Target: DUF1643 domain-containing protein from Flavobacteriaceae, numbered sequentially as shown: MKNQLICLPENDQHKRFILAKKGKKNLLVIGLNPSTANEKALDSTSKNINQIALNNGFDGWLLVNLYPQRSSKPVDLDITEDKTLFWQNIHWIKHILDRDQFQIHEAWLCWGDGVDTMGRYYLKQAAGYLYRELKDFKFSYNVIGTTRSGNPCHPSPQSVNCHIGPVDKVKFEKFDFQNYVKSVKLEPEIKLNGLEFK
Starting nanobody, also numbered sequentially rather than by an antibody scheme: QVQLQESGGGLVQAGGSLRLSCAASGSGLSDYAMGWYRQAPGKEREFVATISSGGRTDYADSVKGRFTISRDNAKNTVYLQMNSLKPEDTAVYYCAVGAFFGDRDPKYVDYWGQGTQVTVSS

The two are predicted to dock like this:
Amino acid sequence: MKNQLICLPENDQHKRFILAKKGKKNLLVIGLNPSTANEKALDSTSKNINQIALNNGFDGWLLVNLYPQRSSKPVDLDITEDKTLFWQNIHWIKHILDRDQFQIHEAWLCWGDGVDTMGRYYLKQAAGYLYRELKDFKFSYNVIGTTRSGNPCHPSPQSVNCHIGPVDKVKFEKFDFQNYVKSVKLEPEIKLNGLEFK
Amino acid sequence: QVQLQESGGGLVQAGGSLRLSCAASGSGLSDYAMGWYRQAPGKEREFVATISSGGRTDYADSVKGRFTISRDNAKNTVYLQMNSLKPEDTAVYYCAVGAFFGDRDPKYVDYWGQGTQVTVSS
């Protein structure tokens, strides 16, 4: 029986690469890092993602993140990234999109100011690496607003109420992802031991 | 590169049992779904069973109740226990590895094994 929610990996308390609800019209959603949502239940942020996506014409979505470490608070993310986990995340995202099972044409960027918080430089680098891998898909890139620092607004209830308004009135705006990451210095891809995706 | 090696196929009389194994080379495979497909002569390759990275299973209706899929992540190995075999189970059985097998379509399999023949005599 097909699962309405897809979580990769399942039953892992430490990491999540992908959470998805497959619909007829699907949206790529890129957040900061996963919290508690999994194949069994959405959390408050992913419930907002689902509702905002619906209100903007998408009955399905593929939720990925800049870094796959589960945490309810960005301040608790590792200061130095696990390089294997970091590149596995990038490669899983590219792999799932290459299979074109979701037929995605639009992306919604929503990682918030956490990308610049507390010296986790790998978060902004992840955005740069993701753009490099995703540019050939020719996605339209959207946000629900930008912060004063120029970052895509986060979809949590707290963030939406502070900056945008009621969740049922939130609309996508076009966002220049290429310009956002233009200053990010990218290194050559590091080969992982074991299984890789392109 | 991922390489898949099946074993345990053979000739068995109807009503009998076989256990297929598939060992995968490489590391990091615990995050993948694994499964079995089969192909009878002159037919398309068809879904038999899958097991997700978290152990959730799915079965084709034609084998449900008779076949059991399991995995051992420490050995990177997936198993198919086939009981109450019927002549219509005769096919080449292929091990499969992929991100997930949501709609059972073979085109979404990332890596295939070489196949092992199962023949069930009447």

The structures here are computed models, and whether each change helps or hurts binding is likewise a computed prediction that no experiment has checked.

### Candidate 1: Asp31→Met/Tyr32→Phe

Both replacements are in CDR1 of the binder. Asp31 forms a salt bridge with the target's Lys15, while Tyr32 packs against the target's Trp92 and Leu195. With both changes made, predicted binding is improved, and this candidate becomes the working design. Met31 gives up the salt bridge and packs instead on Pro9, Phe17 and Trp92 of the target; Phe32 keeps Trp92 but loses Leu195. Elsewhere, binder Asp103 gains a salt bridge with target Lys22, and Ser53 loses its hydrogen bond to the backbone of Glu10. A likely reason is that the greasy Met side chain suits these largely hydrophobic neighbors better than a charged one.

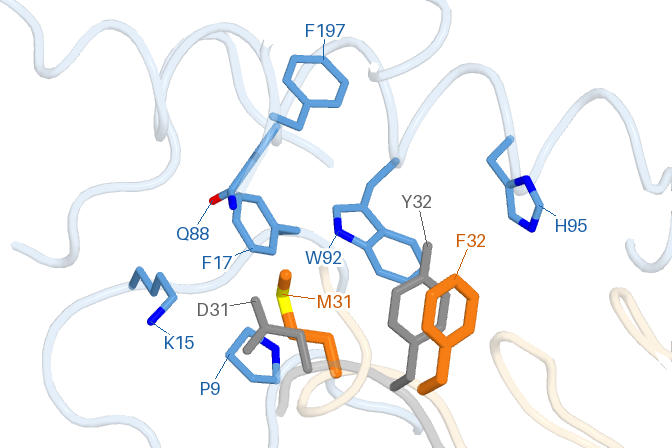
Asp31→Met and Tyr32→Phe, with the old side chains in gray, the new ones in orange and target residues including Lys15, Phe17 and Trp92 in blue. Each close-up shows one of several predicted models, with close polar atoms joined by dashes; the text follows the consensus of the predictions, so the two can differ.

### Candidate 2: Ser52→Ile/Gly54→Glu

These two CDR2 positions meet the same target residue, Glu10: Ser52 through a side-chain hydrogen bond, Gly54 through a backbone one. The candidate ranks far lower, so the working design stays. The model gives no dependable placement for the changed binder, and new contacts cannot be read from it. Two inferences are reasonable: Ile cannot replace the hydrogen bond of Ser, and a Glu at 54 brings negative charge toward a target residue that is already negative.

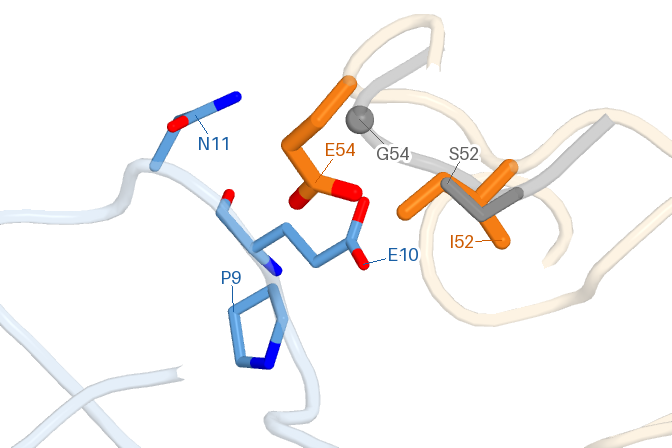
Gly54→Glu and Ser52→Ile, laid onto the earlier design's pose, near target Pro9, Glu10 and Asn11.

### Candidate 3: Phe32→Asp/Ala99→Tyr

Phe32 packs on target Trp92. Ala99, in CDR3, makes only slight contact with Leu8, Trp92, His95 and Ile96. The modelled interaction gets much weaker with this pair, and the working design is kept. That happens despite attractive new contacts: Asp32 forms a salt bridge with target Arg99, and Tyr99 packs on Leu8, Ile96 and Arg99 and hydrogen-bonds to His95. The whole binder shifts, however. Asp103 loses its salt bridge with Lys22, the backbone of Lys107 loses its hydrogen bond to Arg99, and Phe100 trades Gln101 for Gln4. The new contacts probably fail to repay those losses.

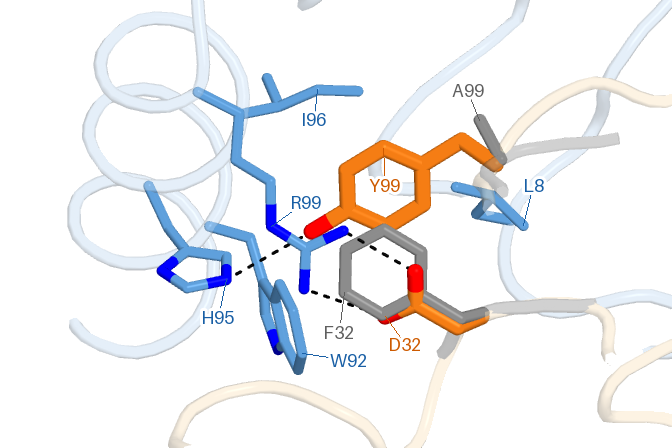
Ala99→Tyr and Phe32→Asp, with the old binder laid onto the new pose, near target Leu8, Trp92, His95, Ile96 and Arg99.

### Candidate 4: Phe32→Leu/Ser52→Arg

The starting contacts are familiar: Phe32 against target Trp92, and Ser52 hydrogen-bonded to Glu10. By the score, this candidate is inferior to the working design, which carries on unchanged. Leu32 still packs on Trp92, and Arg52 both packs on Glu10 and forms a salt bridge with it. Ser27 and Gly28 of the binder even gain hydrogen bonds to the backbone of target Leu195, while Gly54 loses its backbone bond to Glu10. That loss may matter, but the contacts as a whole do not explain the lower rank.

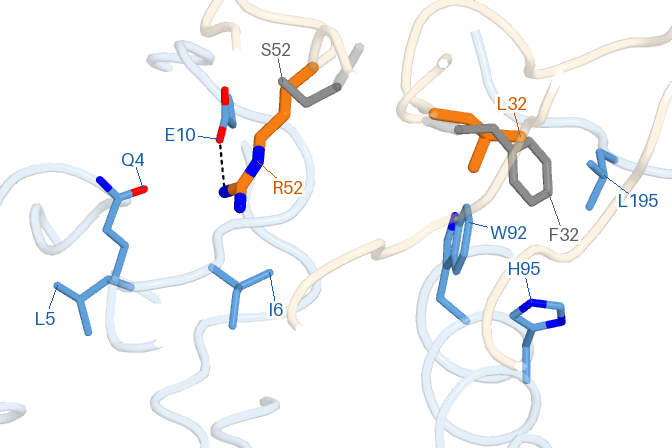
Ser52→Arg and Phe32→Leu, near target residues including Glu10, Trp92 and Leu195.

### Candidate 5: Gly54→His/Tyr108→Glu

Gly54 offers its backbone hydrogen bond to target Glu10, and Tyr108 in CDR3 packs on target Gln101. Predicted binding is strongly reduced when both are replaced, and the working design remains. No trustworthy arrangement emerges from the model, so the fate of each contact is unknown. One plausible factor is that Glu108 lacks the broad aromatic surface that Tyr lays against Gln101.

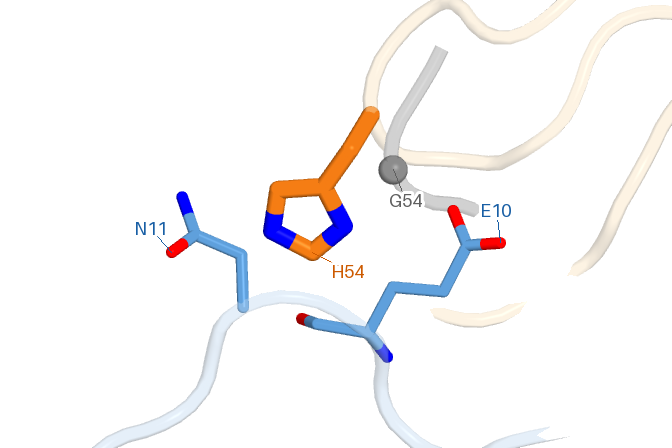
Gly54→His, near target Glu10 and Asn11.

### Candidate 6: Phe32→Tyr/Ser53→Trp/Gly98→Ser

The first replacement restores the starting residue at 32, where Phe packs on target Trp92. Ser53 in CDR2 has only a slight contact with Glu10, and Gly98 in CDR3 has no lasting contact with the target. This trio is superior by the score and becomes the new working design. Tyr32 still packs on Trp92. Trp53 now packs on Glu10, and its backbone hydrogen-bonds to the same residue. Ser98 remains without target contact, while Asp103 adds a hydrogen bond to Gln101. The much larger side chain at 53 is a likely contributor, though the three changes are not separated.

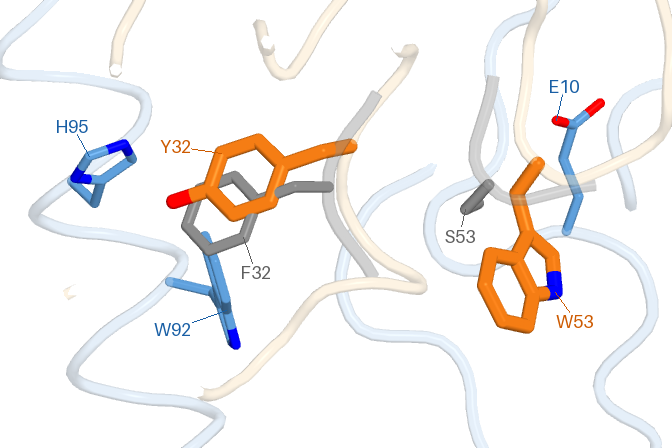
Phe32→Tyr and Ser53→Trp, near target Glu10, Trp92 and His95.

### Candidate 7: Ser27→Ala/Trp53→Tyr

Ser27, in CDR1, packs on target Phe197; Trp53 has its packing and backbone hydrogen bond with Glu10. Swapping both leaves predicted binding essentially unchanged, and the working design is retained. Ala27 touches Glu196 as well as Phe197. Tyr53 keeps the backbone bond but not the packing, and Asp110 loses its hydrogen bond to target His95. Small gains and losses may roughly cancel.

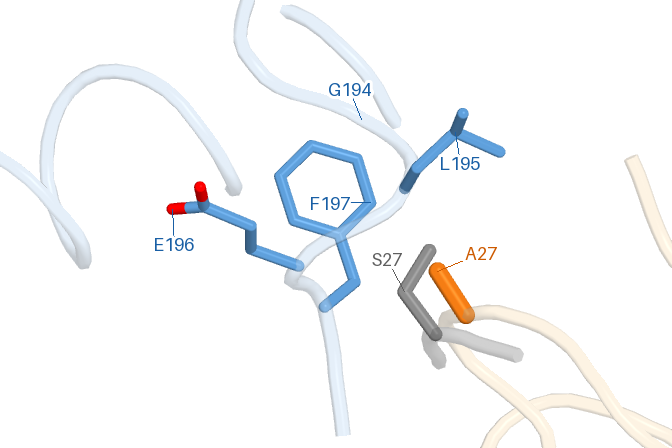
Ser27→Ala, near target Gly194, Leu195, Glu196 and Phe197.

### Candidate 8: Ser27→Met/Met31→Tyr/Tyr32→Ile

All three positions are in CDR1. Ser27 packs on target Phe197, Met31 on Leu8, Pro9, Phe17 and Trp92, and Tyr32 on Trp92. The candidate falls far below the working design, which stays in place. Met27 now packs on Gly194. Tyr31 packs on Pro9, Lys15 and Phe17 and hydrogen-bonds to Lys15, but no longer reaches Leu8 or Trp92. Ile32 has little contact with Trp92, and Trp53 loses both its contacts with Glu10. Phe100 gains Ile18, and Tyr111 gains a hydrogen bond to the backbone of Glu196. Weakened contact with Trp92 is a probable part of the cost, since Ile has no aromatic ring to set against it.

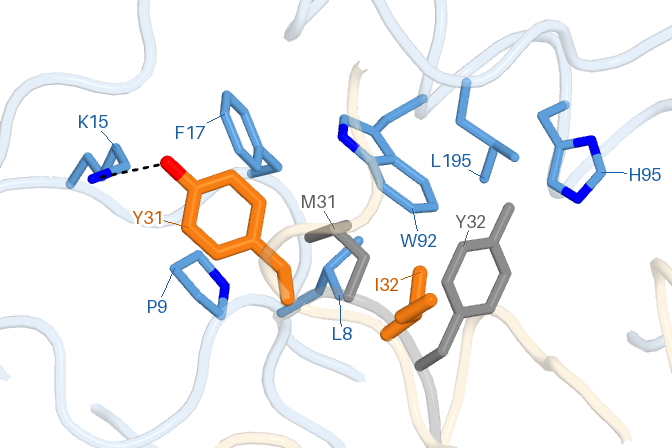
Met31→Tyr and Tyr32→Ile, near target residues including Pro9, Lys15, Phe17 and Trp92.

### Candidate 9: Phe100→Asn/Tyr108→Ile

Phe100, in CDR3, packs on target Ile6, Leu8, Ile96, Gln101 and Phe102. Tyr108 packs on Gln101. With these replacements the modelled interaction is drastically weaker, and the working design is not displaced. The model yields no reliable pose. A small polar Asn is a poor match for the mostly hydrophobic residues around Phe100, which probably contributes.

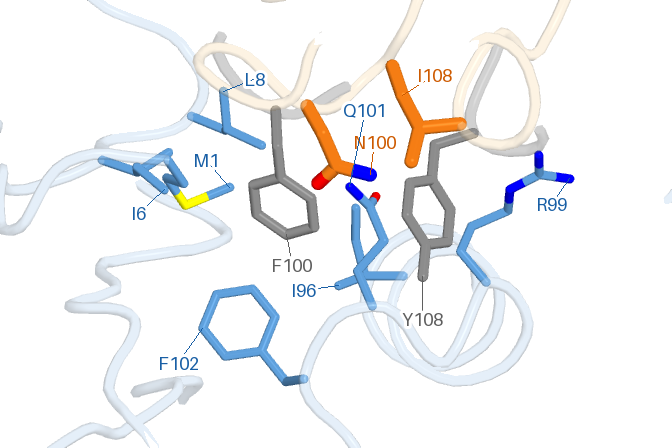
Phe100→Asn and Tyr108→Ile, laid onto the earlier design's pose, near target residues including Ile6, Leu8, Ile96 and Gln101.

### Candidate 10: Gly102→Ile/Asp103→Tyr

Gly102 has no lasting target contact. Its CDR3 neighbor Asp103 forms a salt bridge with target Lys22 and a hydrogen bond to Gln101. This version ranks far lower, leaving the working design as it was. Ile102 packs on Ile6, and Tyr103 packs on Lys22 and Gln101, with hydrogen bonds to Lys22 and to the backbone of Gln101. Trp53, meanwhile, loses its packing on Glu10. Tyr cannot supply the negative charge that Asp pairs with Lys22, which may outweigh the added contact.

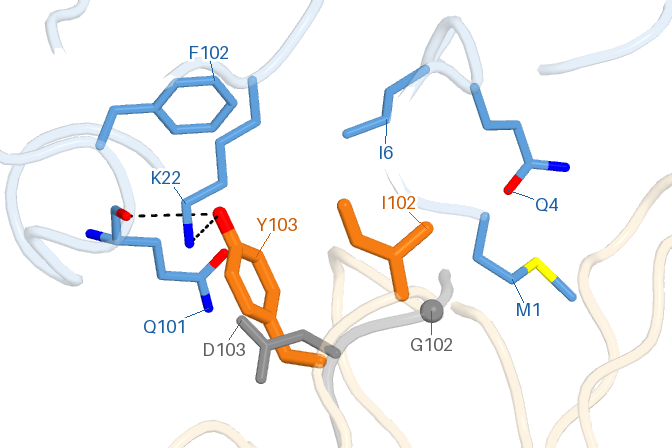
Asp103→Tyr and Gly102→Ile, near target residues including Ile6, Lys22 and Gln101.

### Candidate 11: Lys107→Glu/Tyr108→Leu

The backbone of Lys107 hydrogen-bonds to target Arg99, and Tyr108 packs on Gln101. Predicted binding is reduced by the pair, so the working design holds. Yet Glu107 keeps the backbone bond and Leu108 still packs on Gln101. The listed contacts are the same as before and do not explain the drop.

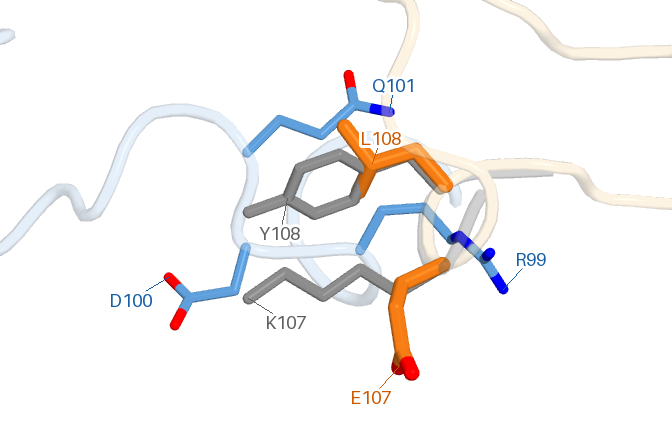
Tyr108→Leu and Lys107→Glu, near target Arg99, Asp100 and Gln101.

### Candidate 12: Ala99→Val/Phe101→Pro

Both CDR3 residues have little to do with the target: Ala99 lightly touches Leu8 and Ile96, and Phe101 lightly touches Gln4. The candidate ranks higher and is carried forward as the working design. Val99 packs on Ile96, while Pro101 has no lasting contact. Next to it, Phe100 gains packing on Ala20 and a backbone hydrogen bond to Gln101. Val's slightly larger hydrophobic side chain plausibly helps against Ile96, but the share owed to Pro101 is unknown.

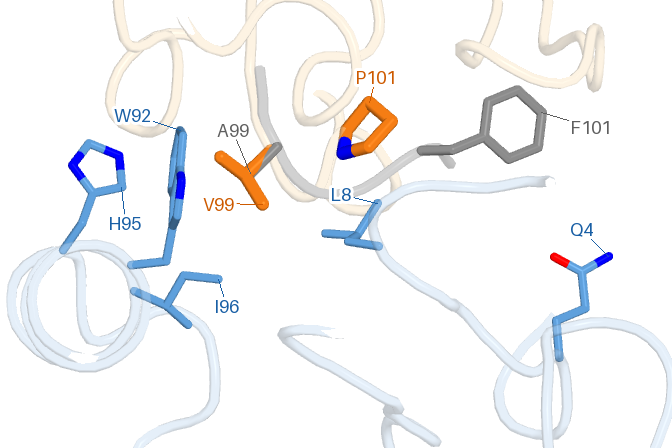
Ala99→Val and Phe101→Pro, near target Gln4, Leu8, Trp92, His95 and Ile96.

### Candidate 13: Met31→Tyr/Gly54→Arg/Asp110→Trp

Met31 packs on target Leu8, Pro9, Phe17 and Trp92; Gly54 gives its backbone hydrogen bond to Glu10; Asp110, in CDR3, hydrogen-bonds to His95 and forms a salt bridge with Arg99. Replacing all three leaves the candidate far inferior by the score, and the working design continues. Its placement is too uncertain to read contacts from. Trp110 has no charge with which to replace the salt bridge to Arg99, a likely part of the loss.

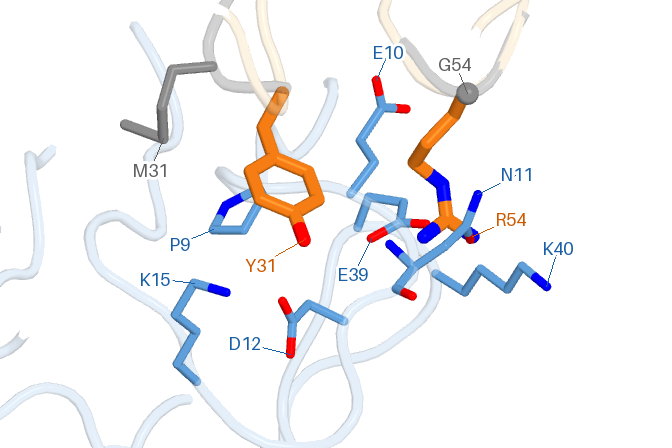
Met31→Tyr and Gly54→Arg, laid onto the earlier design's pose, near target residues including Pro9, Glu10 and Lys15.

### Candidate 14: Met31→Pro/Val99→Ala

Here Met31 again has its four target neighbors, Leu8, Pro9, Phe17 and Trp92, and Val99 packs on Ile96. Predicted binding drops sharply, and the working design survives. Pro31 makes only slight contact with Phe197, and Ala99 packs on Trp92. The binder also shifts: Tyr32 leaves Trp92 for Leu8 and Glu10, hydrogen-bonding to the latter, and Phe100 loses both Ala20 and its backbone bond to Gln101. Two smaller side chains probably fill the hydrophobic contact less well.

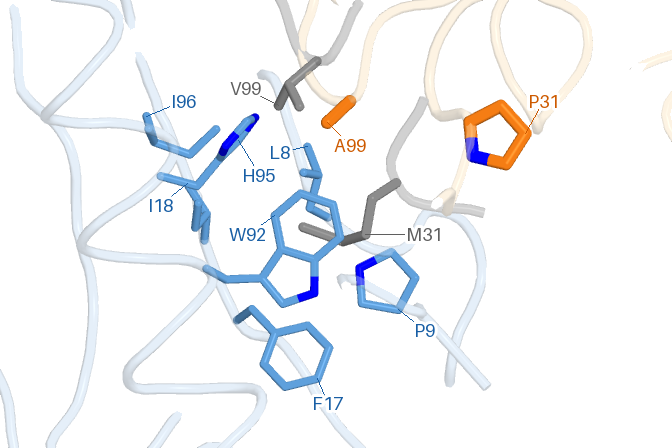
Val99→Ala and Met31→Pro, near target residues including Leu8, Phe17, Trp92 and Ile96.

### Candidate 15: Met31→His/Gly54→Tyr

The residues replaced are Met31, with its hydrophobic packing, and Gly54, with its backbone bond to target Glu10. The result is much weaker modelled binding, and no change to the working design. The model is not sure where this binder sits. His is more polar than Met, which may suit Leu8, Pro9, Phe17 and Trp92 less well.

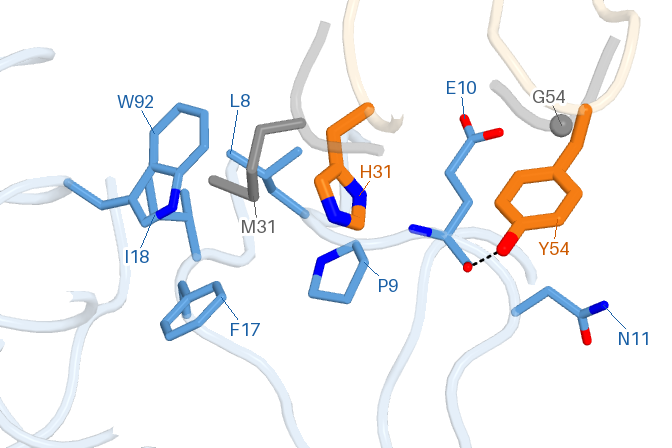
Met31→His and Gly54→Tyr, near target residues including Leu8, Glu10, Phe17 and Trp92.

### Candidate 16: Arg56→Met/Phe100→Tyr/Asp103→His

Arg56, in CDR2, now has only slight contacts with target Gln4, Leu5, Glu10 and Glu39. Phe100 packs on Ile6, Leu8, Ala20, Ile96, Gln101 and Phe102, and its backbone bonds to Gln101. Asp103 has its salt bridge with Lys22, plus a hydrogen bond to and packing on Gln101. The trio ranks far below the working design, which stands. Met56 still makes slight contact with Gln4 and Glu10. Tyr100 keeps only Ile6, Gln101 and Phe102, and His103 hydrogen-bonds to Lys22 and packs on Lys22 and Gln101. Val99 gains Trp92 and His95. Loss of the Asp103 charge opposite Lys22 is one likely cost, alongside the reduced packing at 100.

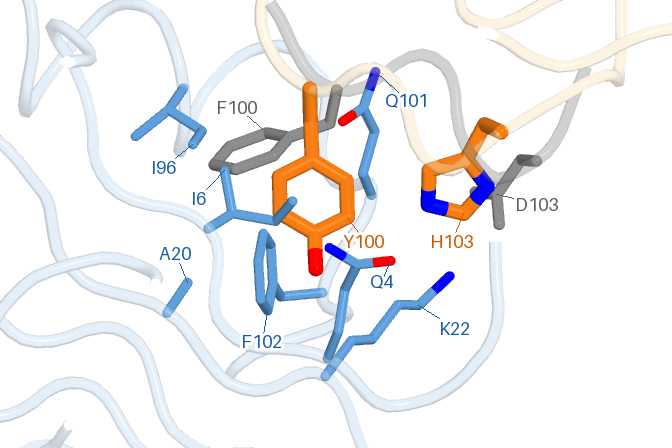
Phe100→Tyr and Asp103→His, near target residues including Ile6, Lys22, Ile96 and Gln101.

### Candidate 17: Gly54→Arg/Arg56→Ser

Gly54 supplies the backbone bond to target Glu10, and Arg56 makes its slight contacts with Gln4, Leu5, Glu10 and Glu39. The candidate is inferior by the score, and the working design is kept. Arg54 retains the backbone bond, packs on Glu10 and Asn11, and hydrogen-bonds to Asn11, whereas Ser56 has no lasting contact. Removing the positive charge of Arg56 near two Glu residues may contribute, but the contacts gained at 54 leave the result only partly explained.

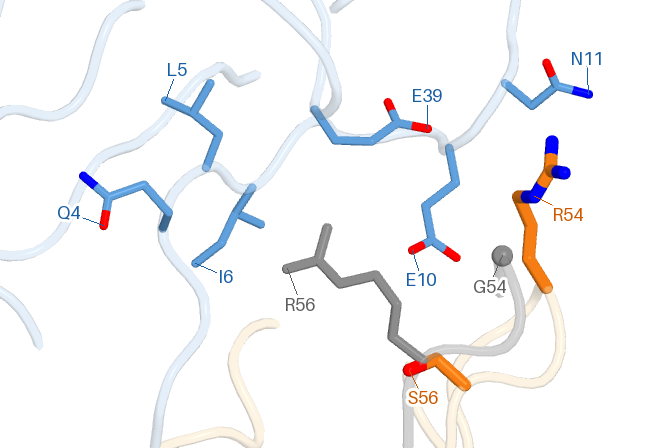
Gly54→Arg and Arg56→Ser, near target residues including Glu10, Asn11 and Glu39.

### The best design

The working design after Candidate 12 is the best overall, and its predicted binding is far better than the start's. It differs from the start by Asp31→Met, Ser53→Trp, Gly98→Ser, Ala99→Val and Phe101→Pro: QVQLQESGGGLVQAGGSLRLSCAASGSGLSMYAMGWYRQAPGKEREFVATISWGGRTDYADSVKGRFTISRDNAKNTVYLQMNSLKPEDTAVYYCAVSVFPGDRDPKYVDYWGQGTQVTVSS

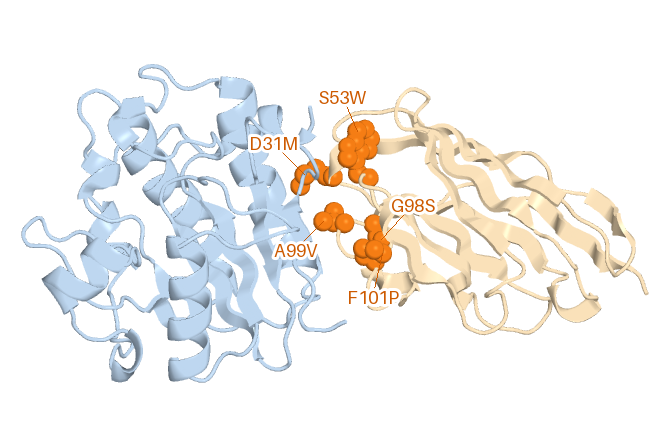
The whole final complex, with the target in pale blue, the binder in pale orange and the side chains that differ from the start as orange spheres.

### What this target wants from a binder

Every candidate combines at least two replacements, so these lessons are what the predictions favor, not proof for any single position.

At 31, they favor flexible, hydrophobic Met against Leu8, Pro9, Phe17 and Trp92; Tyr, Pro and His all appear in much weaker candidates. At 32, an aromatic Tyr or Phe suits Trp92, while Asp, Leu and Ile occur only in candidates that rank lower.

Glu10 is the focus of CDR2. Keep Ser52 for its hydrogen bond, and Gly54, where Glu, His, Arg and Tyr all accompany losses. A large aromatic residue serves at 53, with Trp and Tyr scoring about equally in the one comparison. Arg56 is worth keeping, although its contacts are slight in the final model.

In CDR3, Phe100 is the hydrophobic center, and neither Asn nor Tyr replaces it successfully. Val99 adds modest hydrophobic bulk beside it; the larger Tyr, paired with Asp32, does poorly. Asp103 and Asp110 supply negative charge to Lys22 and Arg99, and uncharged Tyr or Trp in their places accompanies large losses. Tyr108 is best left to pack on Gln101. Lys107 and Val109 hold Arg99 through their backbones, so the shape of the loop matters there as well as its side chains.

Above all, avoid judging a replacement by its new contacts alone. Several candidates gain a salt bridge or hydrogen bond and still rank lower, sometimes as the binder shifts and older contacts disappear.